A binder for this site on pyruvate carboxylase subunit B had to meet two kinds of chemistry at once. Hydrophobic side chains on the target's strands and loops lay among charged ones, and covering the first kind risked stripping water from the second without offering a partner in return.

Target sequence: MTKENGNEIAVKSTMPGIIIKIMVKVGEKVNEGDVTAILESMKMENDVKSPISGKVTRIFVKEDDTVNLDDILMIIKS

Starting nanobody: EVQLVESGGGLVQAGGSLRLSCVASGIGANLDSMAWYRQPPGNERDWVATILRHSTYYADSVKGRFTVSRDNAKNTLYLQMNSLEPEDTATYYCWDLNKNIWGQGTLVTVSS

The two are predicted to dock like this:
Amino acid sequence: MTKENGNEIAVKSTMPGIIIKIMVKVGEKVNEGDVTAILESMKMENDVKSPISGKVTRIFVKEDDTVNLDDILMIIKS
Amino acid sequence: EVQLVESGGGLVQAGGSLRLSCVASGIGANLDSMAWYRQPPGNERDWVATILRHSTYYADSVKGRFTVSRDNAKNTLYLQMNSLEPEDTATYYCWDLNKNIWGQGTLVTVSS
Repeated sequence: MTKENGNEIAVKSTMPGIIIKIMVKVGEKVNEGDVTAILESMKMENDVKSPISGKVTRIFVKEDDTVNLDDILMIIKS
Repeated sequence: EVQLVESGGGLVQAGGSLRLSCVASGIGANLDSMAWYRQPPGNERDWVATILRHSTYYADSVKGRFTVSRDNAKNTLYLQMNSLEPEDTATYYCWDLNKNIWGQGTLVTVSS
């Protein structure tokens, strides 16, 4: 099966909160389900997991950023 | 559902300018999180620019020459390309990051 080049997917915030930690770097390979960032919402830490296996190509957020539901955090290219 | 259609590509001489358009249509269409990518002939698709609610981001190779913008009233995303170089030759695609929807592309050819 031929995979389309540029098969990117965005990792999105699932809730409003504050980015506590970015667990990955641009260029890093990740697997589906790997924790890419940790988000604090209502005093609870929440893992933001990669939706696919691939490579982190761009990160748009940093520690201490405030994010809203569906804000784009990073791009994964498979 | 949402559809994206790019236009504005064509043949242009090096040093010239083009403005690409990407029109979003369909129920739920919006331009909140959009990107431009390009695929040079025989190469992989490369990131060009991203526009989010409050910020824009550019690949180093286009920074200062390309400007991404949007007109929400027309549901249209733009890419203004100035000082074009032959290396900018590619098919240009718009991408809705939230909905994971791509346009069909518009070809830009920059001749020397």

Residues are numbered sequentially along each chain, not by an antibody scheme. All structures and binding effects described here, however plausible, were computed and not measured.

At the start, the binder's CDR2 loop lay against target Phe60 and Ile72, while CDR3 covered target Glu8, Ile9, Ala10, Ile72 and Ile75. Binder Glu44 and Arg53 formed salt bridges with target Lys77 and Asp71, respectively. Each mutant was compared with the parent sequence, meaning the best design up to that point.

## Mutant 1: positions 95 and 97

Trp95→Lys + Leu97→Phe gave a large predicted loss. In the parent's CDR3, Trp95 had rested on target Glu8, Ile9 and Ile75, and Leu97 on Ala10, Ile72 and Ile75. The mutant could not be placed reliably on the target. Either the new charge or the added bulk might have disturbed this mostly hydrophobic patch.

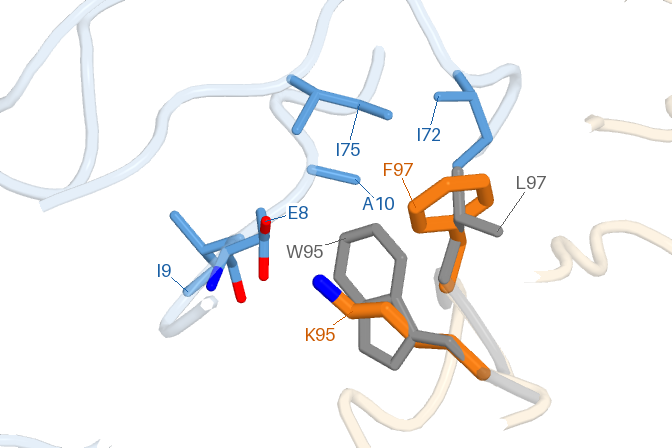
Trp95→Lys + Leu97→Phe overlaid on the parent's pose near target Glu8, Ile9, Ala10, Ile72 and Ile75, with old side chains gray, new ones orange and target residues blue. Dashes in these pictures mark polar contacts in a single prediction; a bond that most other predictions lack is treated as absent in the text.

## Mutant 2: position 57

Tyr57→Arg left predicted binding about the same. Like tyrosine, this CDR2 arginine lay against target Phe60, and it added a hydrogen bond to the backbone of target Ile59. That bond brought no net benefit, and the parent was retained.

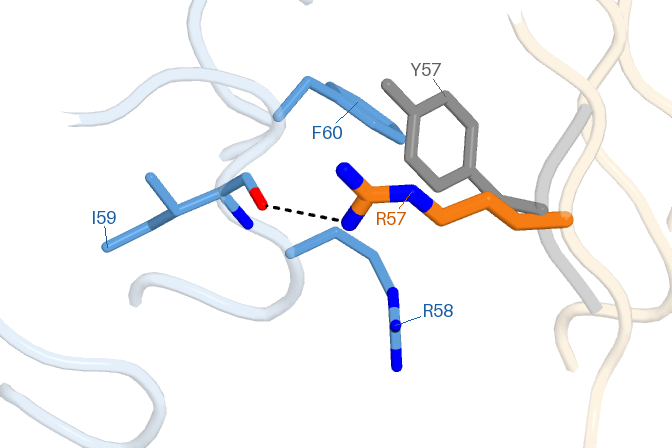
Tyr57→Arg beside target Arg58, Ile59 and Phe60.

## Mutant 3: position 57

Tyr57→Phe was predicted to boost binding greatly and became the parent sequence. The ring still met target Phe60, and binder Trp102 gained contact with target Gly6. A wholly nonpolar side chain may have suited Phe60 better than tyrosine or arginine, though the contacts hardly explained so large an effect.

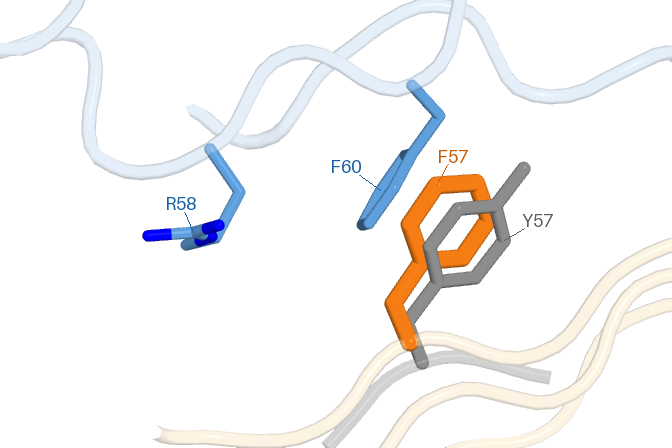
Tyr57→Phe beside target Arg58 and Phe60.

## Mutant 4: positions 50 and 53

Thr50→Ser + Arg53→Phe made a much poorer predicted binder. In CDR2, Thr50 had touched target Phe60, while Arg53 only grazed target Asp71 in this parent. The mutations removed a methyl group near a ring and a positive charge near an acid. With no dependable model of the complex, their effects could not be separated.

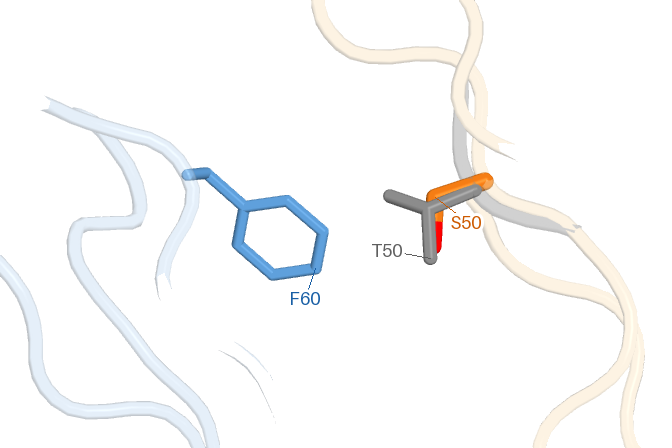
The Thr50→Ser mutation of this pair, near target Phe60.

## Mutant 5: positions 50 and 54

Thr50→Tyr + His54→Thr was predicted to improve binding, and both mutations were carried forward. Where threonine had reached only target Phe60, the tyrosine ring spanned Arg58, Phe60 and Ile75. Neither residue at CDR2 position 54 made steady contact. The wider coverage plausibly outweighed two losses: binder Leu97's contact with target Ile75, and binder Asn98's hydrogen bond to the backbone of target Asp70.

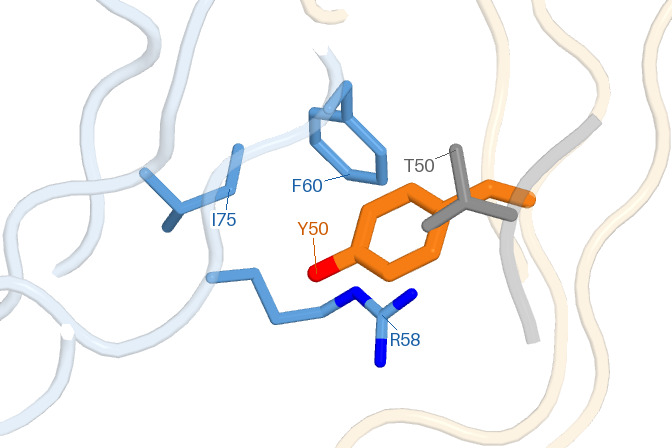
Thr50→Tyr among target Arg58, Phe60 and Ile75.

## Mutant 6: position 32

Asp32→Arg produced a predicted gain and joined the parent sequence. The CDR1 aspartate had lacked a steady partner. Arginine hydrogen-bonded to the backbone of target Leu69, lay against Asp70 and formed a salt bridge with Asp71, so a long cation apparently suited this acidic loop. Binder Arg53 also gained contact with target Asn68, and Asn98 recovered its bond to Asp70.

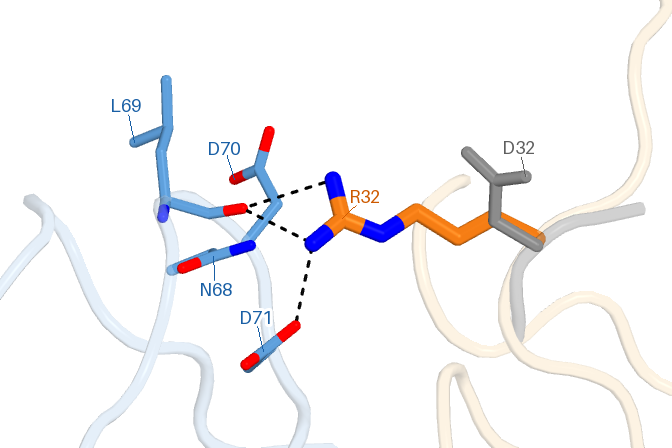
Asp32→Arg beside target Asn68, Leu69, Asp70 and Asp71.

## Mutant 7: position 98

With Asn98→Gln, predicted binding was essentially unchanged. Both amides in this CDR3 position made a backbone hydrogen bond with target Lys12 and bonded to the backbone of target Asp70. Binder Phe57 additionally touched target Arg58. The extra methylene seemed tolerated, but the parent kept asparagine.

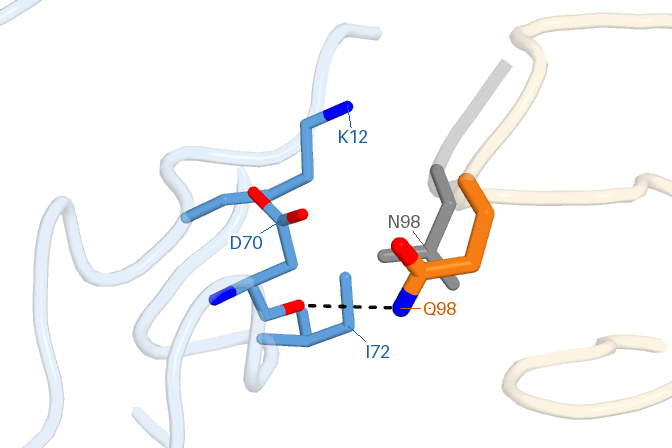
Asn98→Gln near target Lys12, Asp70 and Ile72.

## Mutant 8: positions 52 and 97

Leu52→Ile + Leu97→Met was expected to be a far weaker binder. In CDR2, Ile52 kept leucine's contacts with target Phe60 and Ile72, while Met97 added target Ile75 to Ala10 and Ile72. Binder Phe57 gained target Arg58, and binder Arg53 lost target Asn68. These small shifts did not account for the outcome.

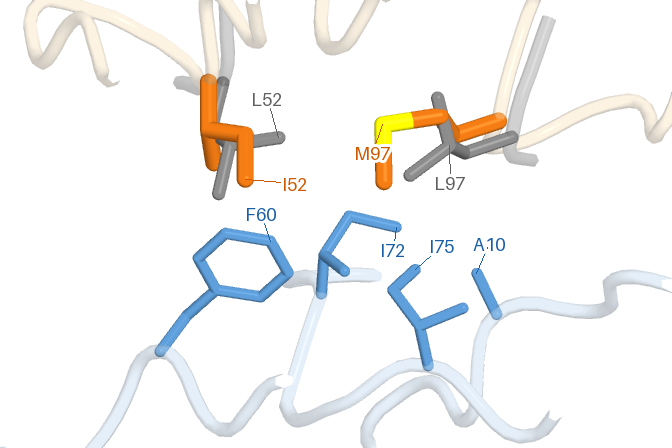
Leu52→Ile + Leu97→Met against target Ala10, Phe60, Ile72 and Ile75.

## Mutant 9: position 97

Leu97→Pro was predicted to impair binding severely. Proline kept target Ile72 but lost Ala10. Binder Ser33 and Tyr50 also lost target Ile72 and Arg58, respectively, although binder Arg45 reached target Asn5. Proline's constrained backbone may have reshaped CDR3 and shifted the wider interface.

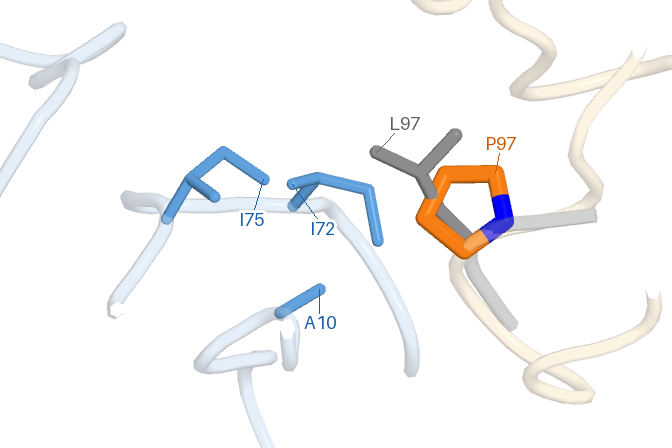
Leu97→Pro near target Ala10, Ile72 and Ile75.

## Mutant 10: position 97

A predicted loss, milder than with proline, followed Leu97→Ala. Alanine likewise retained target Ile72 and lost Ala10, but other contacts held. A methyl group was probably too short to fill the hydrophobic space between them.

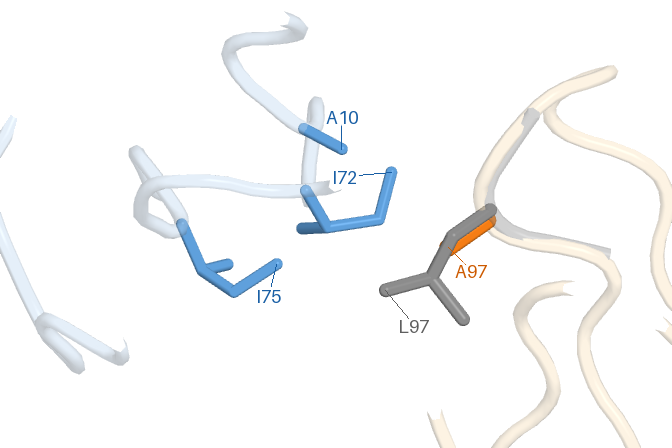
Leu97→Ala near target Ala10, Ile72 and Ile75.

## Mutant 11: position 100

Asn100→Val was predicted to diminish binding sharply. The CDR3 asparagine had only brushed target Glu8 and Ile9, whereas valine settled against Ile9. The contacts left the loss unexplained, though a β-branched residue might have disfavored the loop's conformation.

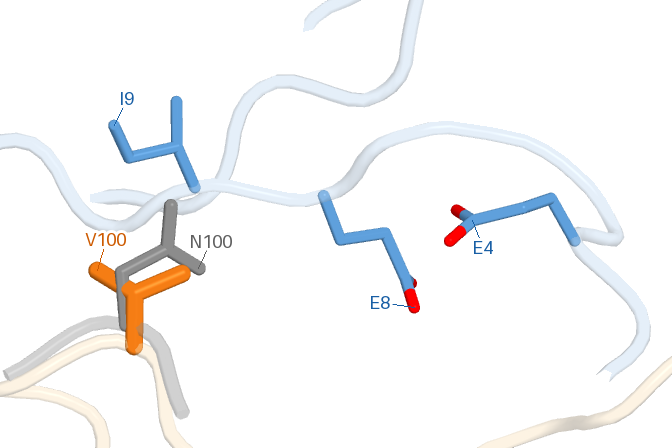
Asn100→Val near target Glu4, Glu8 and Ile9.

## Mutant 12: position 50

Tyr50→Trp was a poorer predicted binder. Tryptophan covered the same target residues, Arg58, Phe60 and Ile75, but binder Trp47 lost its contact with Arg58 while Phe57 gained one. The larger ring may have crowded its neighbors without reaching anything new.

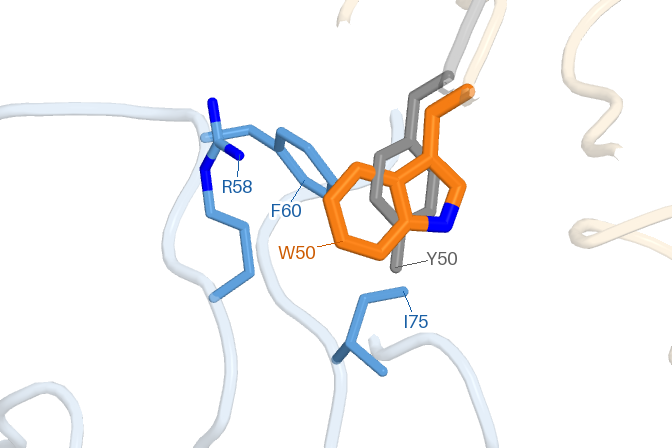
Tyr50→Trp among target Arg58, Phe60 and Ile75.

## Mutant 13: position 98

Asn98→Ser led to a predicted loss. The backbone hydrogen bond with target Lys12 survived, but the bond to target Asp70 disappeared, as did binder Arg32's contact with Asp70. Serine presumably lacked the reach shared by asparagine and glutamine.

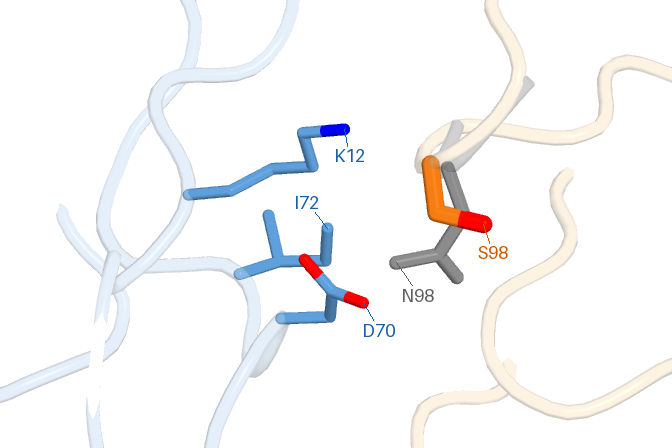
Asn98→Ser near target Lys12, Asp70 and Ile72.

## Mutant 14: position 97

Leu97→Phe alone was expected to be a much weaker binder. Leucine had fitted against target Ala10 and Ile72, whereas this mutant yielded no credible bound arrangement, suggesting that the rigid ring was too bulky. This mutation could therefore have sufficed for the loss in mutant 1, leaving the effect of Lys95 unknown.

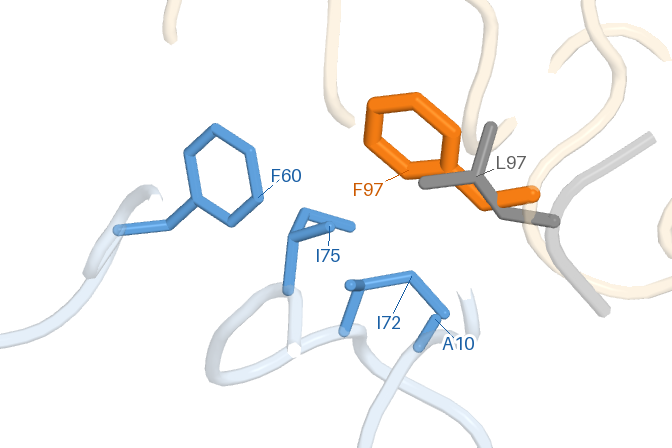
Leu97→Phe near target Ala10, Phe60, Ile72 and Ile75.

## Mutant 15: position 50

The reversion Tyr50→Thr was predicted to impair binding. Threonine kept target Phe60 but gave up Arg58 and Ile75, and binder Leu97's renewed contact with Ile75 did not compensate. Because Thr54 remained, this comparison isolated a benefit of the tyrosine introduced in mutant 5.

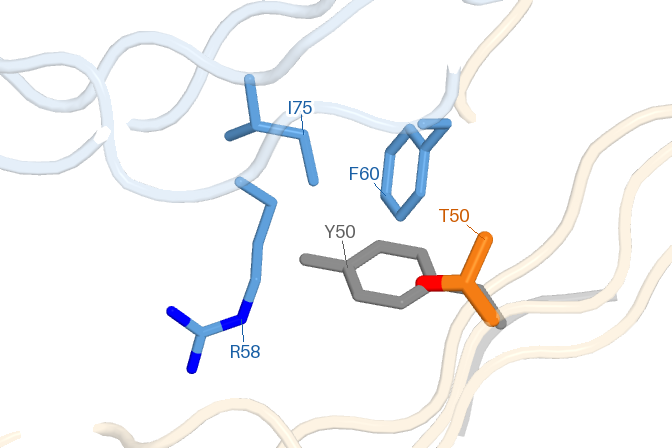
Tyr50→Thr among target Arg58, Phe60 and Ile75.

## Mutant 16: positions 53 and 98

Arg53→Tyr + Asn98→Ser was expected to be a weaker binder. Arg53 had touched target Asn68 and formed a salt bridge with Asp71, while tyrosine found no steady partner. Ser98 again kept target Lys12 but missed Asp70, and binder Arg32 lost its contacts with target Leu69 and Asp70. Since Ser98 alone had caused a comparable predicted loss, the cost of Tyr53 remained uncertain.

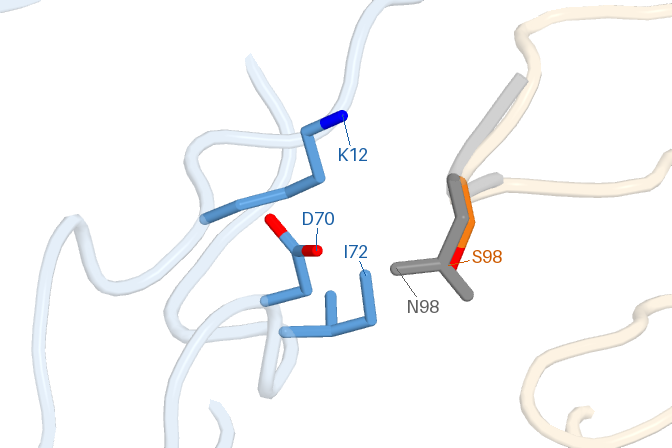
The Asn98→Ser mutation of this pair, near target Lys12, Asp70 and Ile72.

## Mutant 17: position 97

Leu97→Met made little difference to predicted binding, so leucine stayed. Methionine retained target Ala10 and Ile72 and added Phe60 and Ile75, while binder Phe57 touched target Arg58. Its flexible chain apparently fitted where a ring could not. By inference, the loss in mutant 8 arose from Ile52, alone or together with Met97.

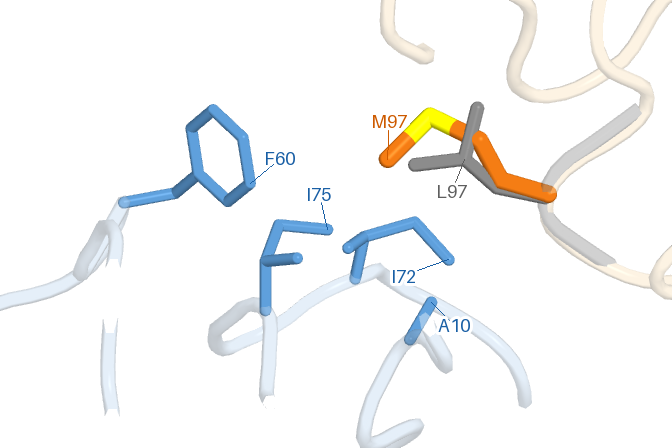
Leu97→Met among target Ala10, Phe60, Ile72 and Ile75.

## What the predictions favored

The best design was mutant 6, carrying Asp32→Arg + Thr50→Tyr + His54→Thr + Tyr57→Phe. It was a far better predicted binder than the starting nanobody, and its interface was modelled with confidence.

Final sequence: EVQLVESGGGLVQAGGSLRLSCVASGIGANLRSMAWYRQPPGNERDWVAYILRTSTFYADSVKGRFTVSRDNAKNTLYLQMNSLEPEDTATYYCWDLNKNIWGQGTLVTVSS

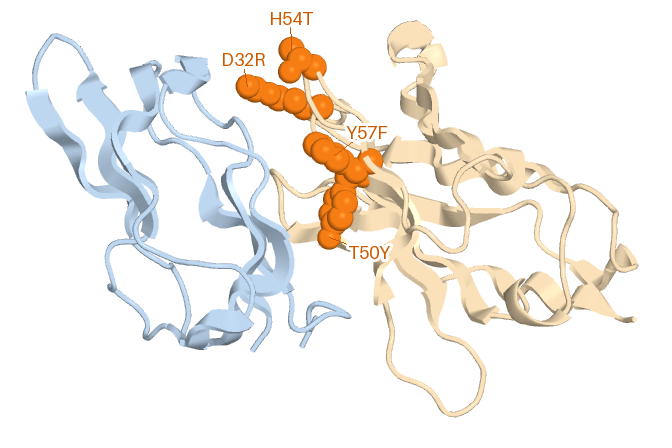
The final complex, with the target pale blue, the binder pale orange and side chains differing from the start as orange spheres.

Against the target's hydrophobic patch of Ala10, Phe60, Ile72 and Ile75, the predictions favored closely fitted side chains on the binder: tyrosine at 50, leucine at 52, phenylalanine at 57, and leucine or methionine at 97. Binder Trp95 and the salt bridge from Glu44 to target Lys77 also belonged to the interface, though neither was tested alone.

At the target's acidic Asp70–Asp71 loop, the predictions favored arginine at binder position 32 and an amide at 98 long enough to reach the target backbone. Binder Arg53 supplied a second salt bridge of unproven value.

The predictions argued against alanine, proline or phenylalanine at 97, threonine or tryptophan at 50, serine at 98, valine at 100 and probably isoleucine at 52. Overall, they favored matching size, shape and charge over simply adding hydrophobic contact.